MnmE is a GTPase that helps modify tRNA. The target here comes from Bacteroidota and may be a single domain of the protein. Its binding site is a largely hydrophobic stretch of strands and loops, with charged residues and several helices alongside.

Target sequence: MNQDTICAMATAQGGAIGLIRISGSNAIGIADNLFAPAGNDKNFKSQKPYTLTFGRIFSGEEMIDEVLVSLFRSPHSYTGEDSVEITCHGSPYIMQQIMQLLIVNGCRVARPGEYTQRAFLNGKMDLSQAEAVADLIASSSASMHRLAMRSCMICCMM

Starting design, an 87-residue minibinder: QQDDDDDDDDRKKALKFFRLFLEDLGDVLDEDQKEELQSALQAFNEDNSDERFDELARVFMRVLHRYFPIPGYYDDGTFEFDFDAAQ

Co-folded model of the target and the binder:
Amino acid sequence: MNQDTICAMATAQGGAIGLIRISGSNAIGIADNLFAPAGNDKNFKSQKPYTLTFGRIFSGEEMIDEVLVSLFRSPHSYTGEDSVEITCHGSPYIMQQIMQLLIVNGCRVARPGEYTQRAFLNGKMDLSQAEAVADLIASSSASMHRLAMRSCMICCMM
Amino acid sequence: QQDDDDDDDDRKKALKFFRLFLEDLGDVLDEDQKEELQSALQAFNEDNSDERFDELARVFMRVLHRYFPIPGYYDDGTFEFDFDAAQ
């Protein structure tokens, strides 16, 4: 049975930009239902991995935000699964609306550490690497603390 | 109602995202990372070609992924998490 498709905020709400990450067998299909690339002839499903496409996220007819979107195909991603990254404006309203849309369209909110767990299970990292990622979350300097406050590392690591 | 299909307008909006990223996180990026992103952004601003946009996107994703690491298509399509850099 395919693993379900998960989503989470990768950055804290309230900054200038937000990053939302989707991982799983339906990641690209779910994002394709919500994202309209700029330009009438653009097709998200055929977008090259490791590129960005500017476009718009819709809830029905309502435009929620203008975003940059990238995709990654299994096994060439952090988790080893098909993945999508949405870079949006970081307002809490916008980020919460996009998360809600993803959930309504079939995503589950990722559990703590689930992205790293999937990466480990898919052979993208070994156990000591996964433990080092967890240790990074548990330890900090002043610089690392400020960086962690601006990104949601914990959502991806826990 | 959507914006017109004007490539220049969409590129200006995309540039805004990259500038916002620099403004928001510039203080916490290494100076080398900040300079690399600024240089790629200037190059795209001077030449709004697809090639310059793709170069800027690669630099942006490399910088973003070093801040929040994601294995994948970093430069050559391979990537291992740098545990020595994750202090």

All structures and binding outcomes here are computed predictions, not laboratory measurements. Each trial mutates the incumbent, the best design so far. Mutated residues are the binder's, and the residues they touch are the target's.

## Trial 1: Position 24

What happens with leucine in place of Asp24, which rests against target Ala16 from the binder's first helix?

Result: The mutant comes out far behind in the prediction, with no reliable placement on the target. This spot may need a polar side chain.

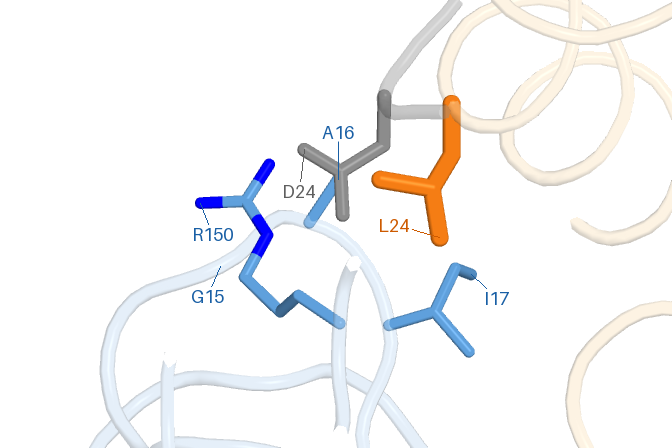
Leucine (orange) in place of Asp24 (gray), with target Gly15, Ala16 and Ile17 (blue). Each close-up shows one of several predicted models, with close polar atoms joined by dashes; the description keeps to bonds found in a majority of the models.

## Trial 2: Position 64

In the third helix, Leu64 touches target Leu19. What does methionine in place of Leu64 do?

Result: The two come out about level, so leucine stays. Methionine also reaches Ile17, but either hydrophobic side chain seems adequate.

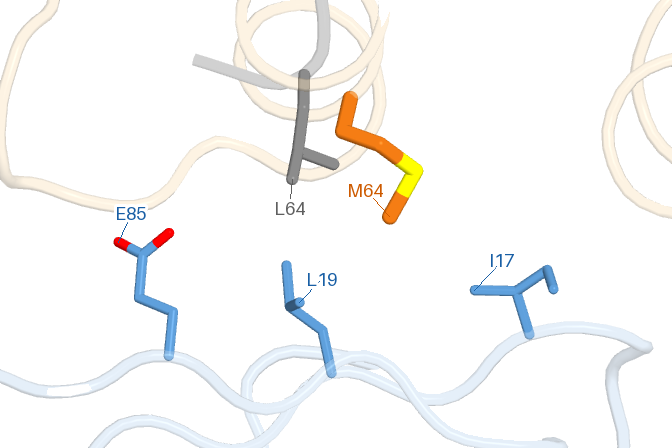
Methionine in place of Leu64, with target Ile17 and Leu19.

## Trial 3: Position 61

How does leucine fare in place of Met61, which lies against the target loop of Tyr50, Thr51 and Leu52?

Result: Leucine comes out ahead in the prediction and is carried forward. It keeps those contacts and adds Ser70, while binder Phe68 settles against Leu19. Its branched shape may fit this patch more snugly.

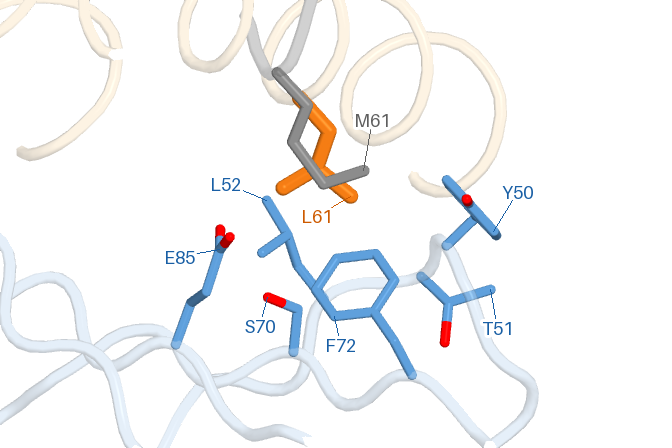
Leucine in place of Met61, with target Tyr50, Thr51, Leu52 and Ser70.

## Trial 4: A charge at 61

What about lysine in place of Leu61, against that same loop and Ser70?

Result: The prediction puts it far behind, and no dependable binding arrangement emerges. Burying a charge beside Tyr50 and Leu52 is probably costly.

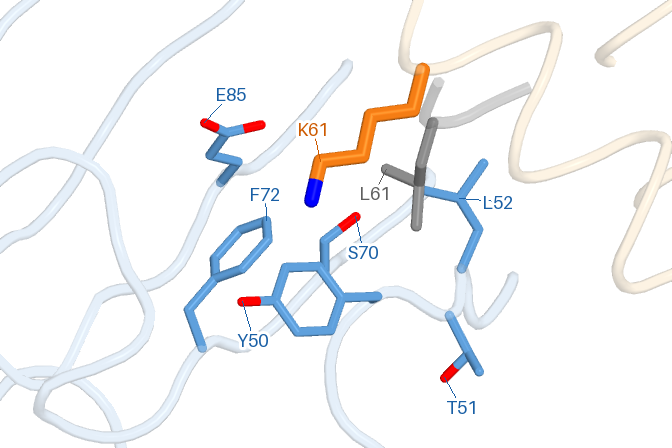
Lysine in place of Leu61, with target Tyr50, Leu52 and Ser70.

## Trial 5: Positions 61 and 65

A turn beyond Leu61 and its loop contacts, binder His65 touches Phe72 and hydrogen-bonds to Glu85. What follows from valine in place of Leu61 and serine in place of His65?

Result: The pair comes out far behind. Valine trades Ser70 for Phe72, serine loses Glu85, and binder Phe53 and Phe68 lose contacts too. Both replacements may be too short, though their effects cannot be separated.

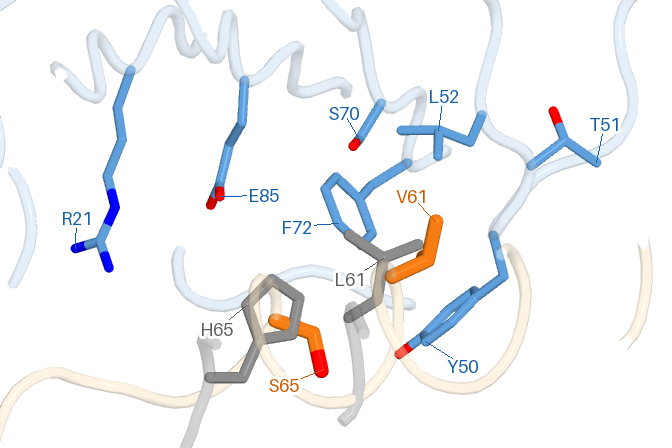
Valine and serine in place of Leu61 and His65, with target Ser70, Phe72 and Glu85.

## Trial 6: Position 73

In the loop after the third helix, Tyr73 leans on target Ile137. How does tryptophan in place of Tyr73 compare?

Result: It finishes about even and is not kept. Tryptophan finds no lasting partner, suggesting that this tyrosine's contact is dispensable.

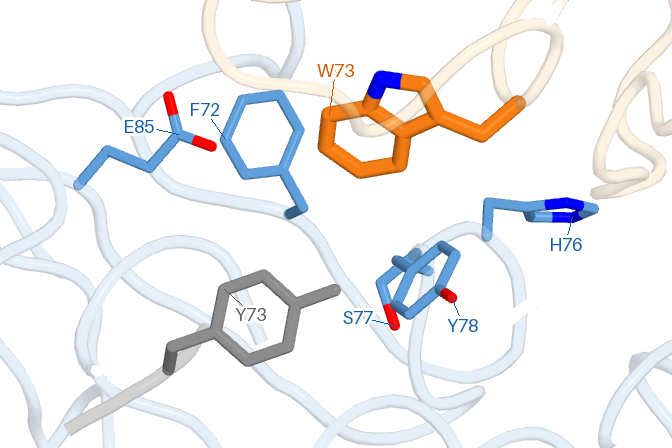
Tryptophan in place of Tyr73, the old binder overlaid on the new pose, with target Phe72 and Tyr78.

## Trial 7: Positions 10 and 83

Binder Asp10 touches Ala38 and Phe54 and forms a salt bridge with Arg56, while binder Phe83 has no stable partner. What about asparagine in place of Asp10 and leucine in place of Phe83?

Result: The prediction hardly moves, and the incumbent stays. Asparagine hydrogen-bonds to Arg56, perhaps standing in for the salt bridge, and leucine meets Tyr50.

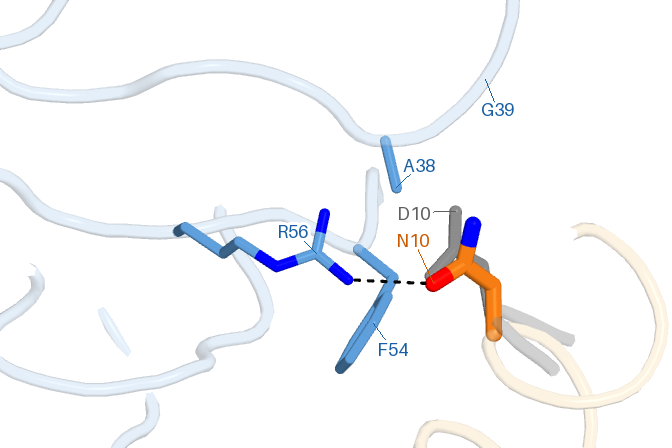
Asparagine in place of Asp10, with target Ala38, Phe54 and Arg56.

## Trial 8: Positions 18 and 70

Binder Phe18 contacts Leu52 and Leu68, and binder Ile70 contacts Val133 and Ile137. What comes of glycine in place of Phe18 and serine in place of Ile70?

Result: This design comes out behind. Serine hydrogen-bonds to Thr116, but both sets of hydrophobic contacts vanish. Either loss could be responsible, and glycine may also loosen the helix.

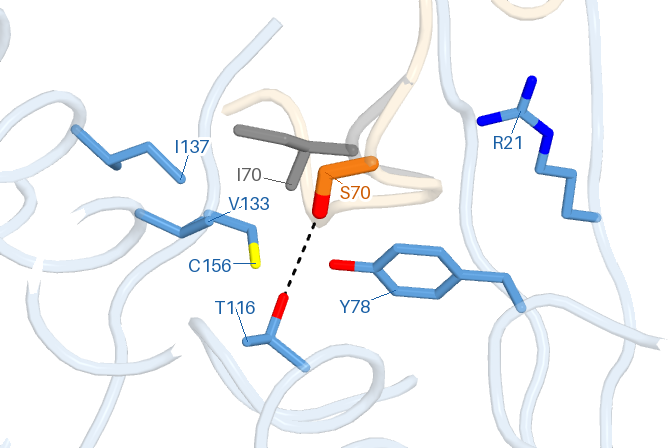
Serine in place of Ile70, with target Thr116, Val133 and Ile137.

## Trial 9: Position 65

How does lysine fare in place of His65, the partner of target Phe72 and Glu85?

Result: It lands far behind in the prediction. Although lysine could in principle pair with Glu85, it leaves both partners for Met158. The histidine ring's geometry probably matters more than a positive charge.

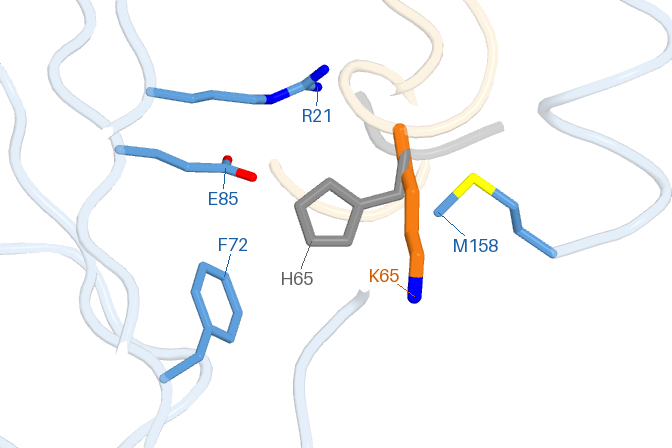
Lysine in place of His65, with target Phe72, Glu85 and Met158.

## Trial 10: Positions 53 and 60

Two third-helix phenylalanines press on target Leu52. What happens with methionine in place of Phe53 and proline in place of Phe60?

Result: The mutant falls far behind and cannot be placed with confidence. Proline plausibly disrupts the helix, but methionine may contribute.

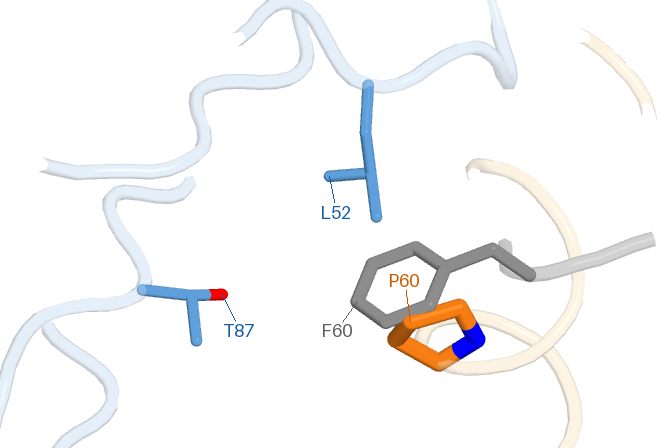
Proline in place of Phe60, with target Leu52 and Thr87.

## Trial 11: Position 53

What does leucine in place of Phe53 do alone, at that contact with Leu52?

Result: Leucine comes out behind. It only grazes Leu52, and binder Ile70 and Tyr73 lose contacts as the pose adjusts. The ring's longer reach appears useful.

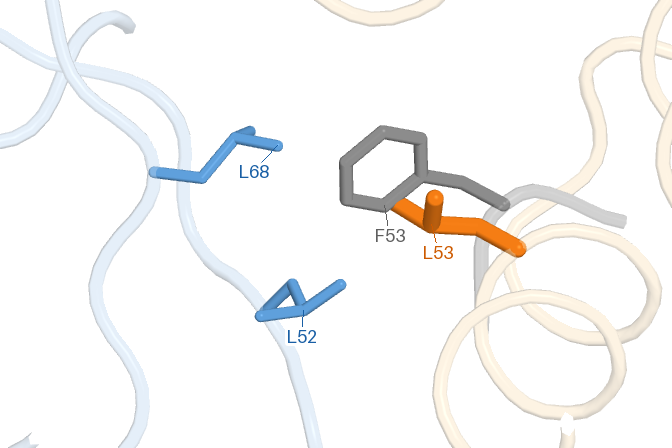
Leucine in place of Phe53, with target Leu52 and Leu68.

## Trial 12: Position 73 again

What about proline in place of Tyr73, the neighbor of target Ile137?

Result: It is roughly a tie, so tyrosine remains. Proline meets Ala8, binder Phe79 reaches Pro112, and binder Ile70 gains a backbone hydrogen bond with Arg21. The loop seems to have several comparable arrangements.

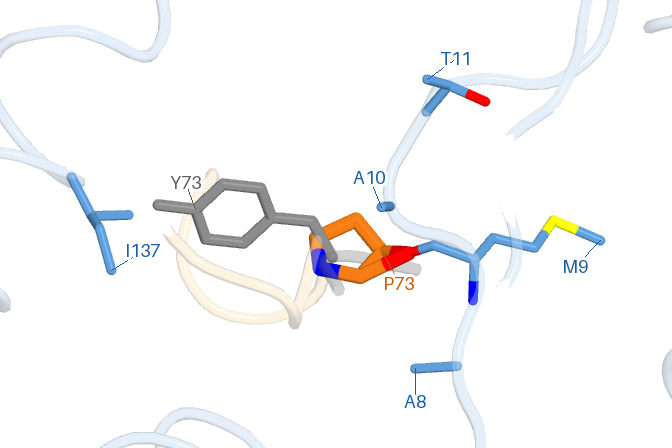
Proline in place of Tyr73, with target Ala8 and Ile137.

## Trial 13: Positions 14 and 75

Binder Ala14 sits against Phe54, while binder Asp75 has no consistent contact. How do serine in place of Ala14 and glutamine in place of Asp75 compare?

Result: They come out level with the incumbent and are dropped. Serine just brushes Phe54, glutamine meets Pro112, and binder Phe79 gains Pro112 and Ile137. Gains and losses may cancel.

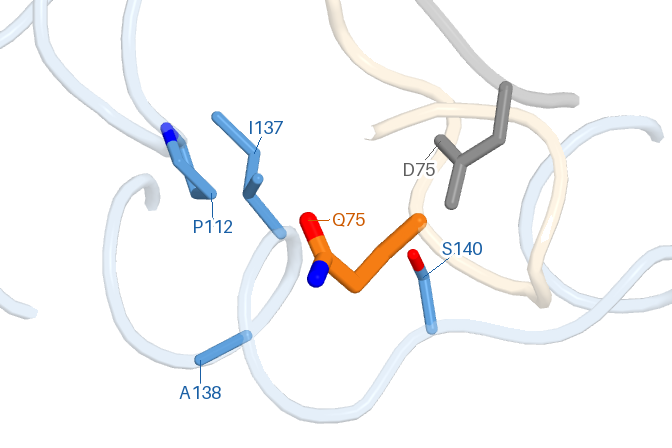
Glutamine in place of Asp75, the old binder overlaid on the new pose, with target Pro112 and Ile137.

## Trial 14: Position 80

What follows from aspartate in place of Glu80, a loop residue without a regular target partner?

Result: The prediction is essentially unchanged, and glutamate stays. Aspartate finds no steady partner either, so side-chain length probably matters little here.

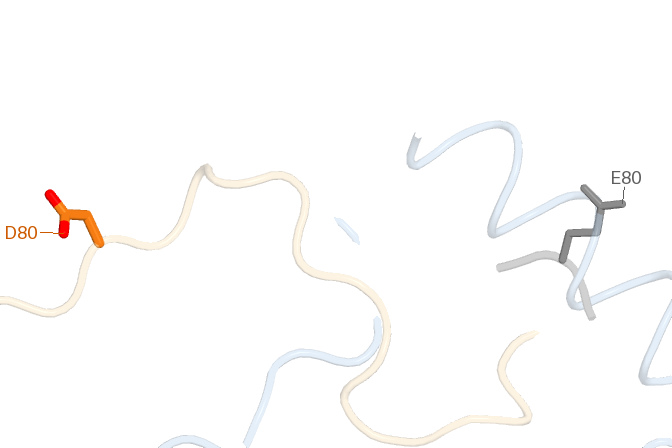
Aspartate in place of Glu80, the old binder overlaid on the new pose.

## Trial 15: Position 17

From the first helix, Phe17 contacts target Ile17, Phe54, Glu66 through Leu68, and Thr87 through His89. How does tryptophan in place of Phe17 fare?

Result: Tryptophan comes out behind. It hydrogen-bonds to the Glu66 backbone but loses Val67. The larger ring may crowd the strands.

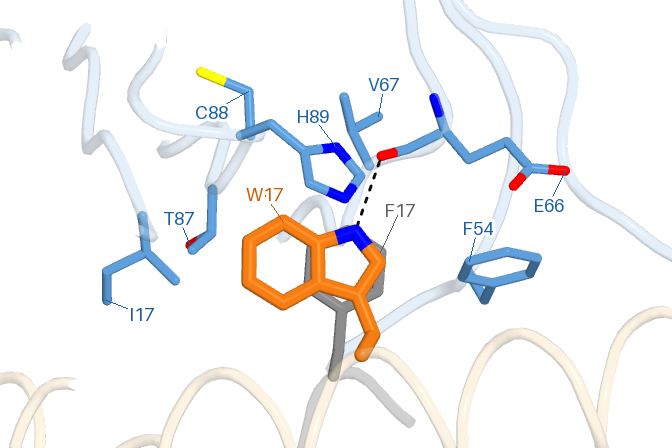
Tryptophan in place of Phe17, with target Phe54, Glu66, Val67 and His89.

## Trial 16: Position 57

What happens with valine in place of Ala57, which faces target Leu52?

Result: The prediction leaves valine far behind. It adds Thr51, but binder Asp10 loses its salt bridge, binder Ala14 leaves Phe54, and binder Phe53 leaves Leu52. The extra bulk probably levers the helices out of position.

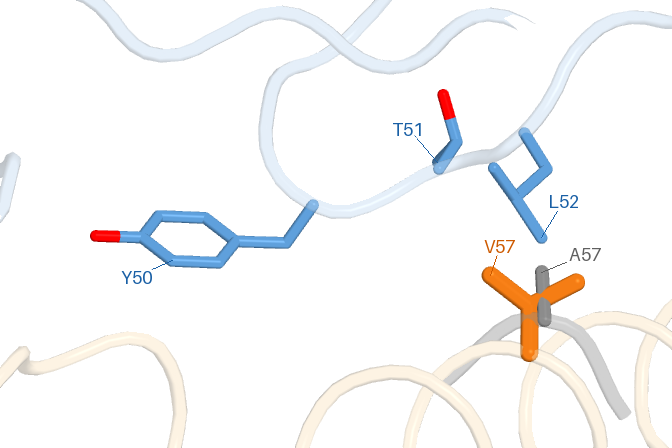
Valine in place of Ala57, with target Thr51 and Leu52.

## Trial 17: Position 17 again

What about leucine in place of Phe17, with its broad contact across the target's strands?

Result: Leucine comes out ahead in the prediction and joins the incumbent. It retains only Phe54, Val67, Leu68 and His89, while binder Phe79 gains Ile137. Considered alongside tryptophan, this suggests that less bulk lets the helix seat better.

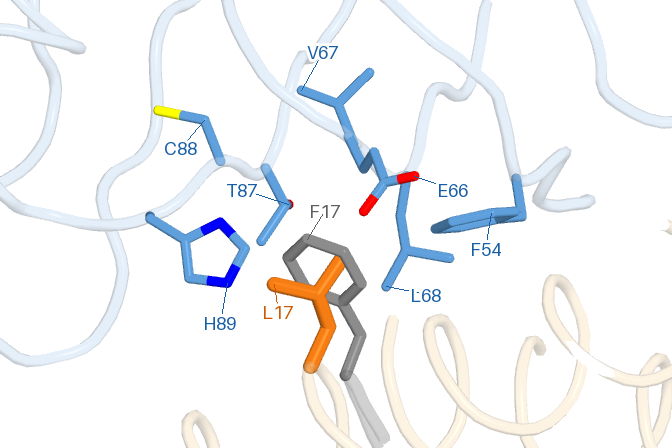
Leucine in place of Phe17, with target Phe54, Val67, Leu68 and His89.

## Trial 18: Positions 68 and 76

Binder Phe68 touches Thr11 and Leu19 and has a backbone hydrogen bond with Arg21, while binder Asp76 lacks a steady partner. What comes of tyrosine in place of Phe68 and leucine in place of Asp76?

Result: Together they come out ahead, and both are kept. Tyrosine preserves the old contacts, and leucine reaches Ile137. That hydrophobic contact may explain the gain, but neither mutation is tested alone.

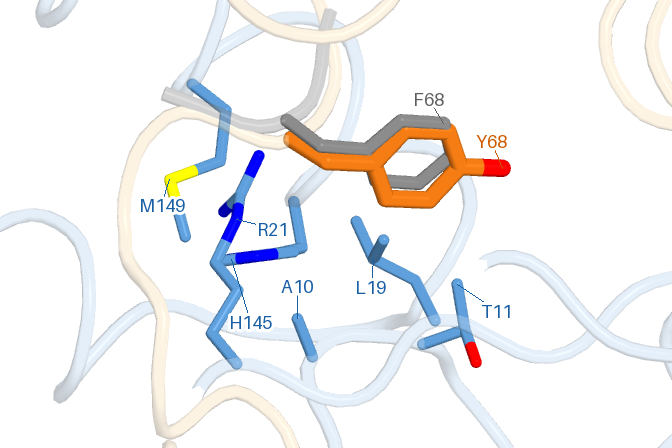
Tyrosine in place of Phe68, with target Thr11, Leu19 and Arg21.

## What this target wants

The best design carries leucine at positions 17, 61 and 76 and tyrosine at 68. It comes out far ahead of the start, with a confidently predicted interface.

Final sequence: QQDDDDDDDDRKKALKLFRLFLEDLGDVLDEDQKEELQSALQAFNEDNSDERFDELARVFLRVLHRYYPIPGYYDLGTFEFDFDAAQ

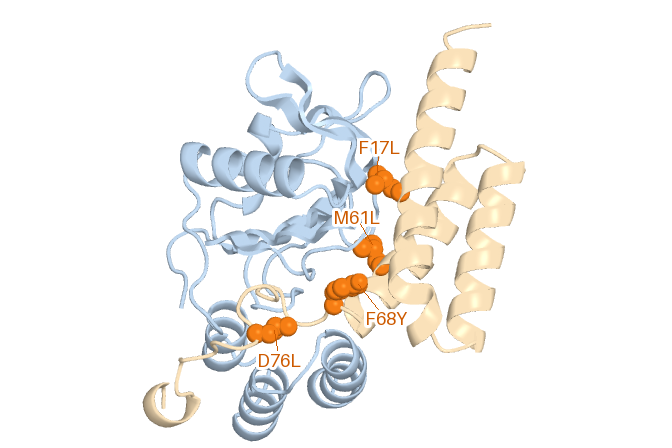
The final complex, with the target pale blue, the binder pale orange and the mutated side chains as orange spheres.

The predictions favor two helices with carefully sized hydrophobic side chains. On the binder, leucine is the best residue tried at 17, over the strands, and at 61, beside target Leu52. Around that same target leucine, they favor a large ring at binder position 53 and a small alanine at 57. Binder Phe18 and Phe60 also sit there and look worth keeping, though each is changed only in a pair.

The predictions also favor two polar binder residues: His65, which hydrogen-bonds to target Glu85, and Asp24, which in the final model hydrogen-bonds to the backbone of target Ala16 and Ile17. The binder's loop is more forgiving at 73 and 80, and may benefit from hydrophobic contact with target Ile137. The changes to avoid are extra bulk at 17 or 57, lysine at 61 or 65, leucine at 24 or 53, and probably glycine or proline within the helices.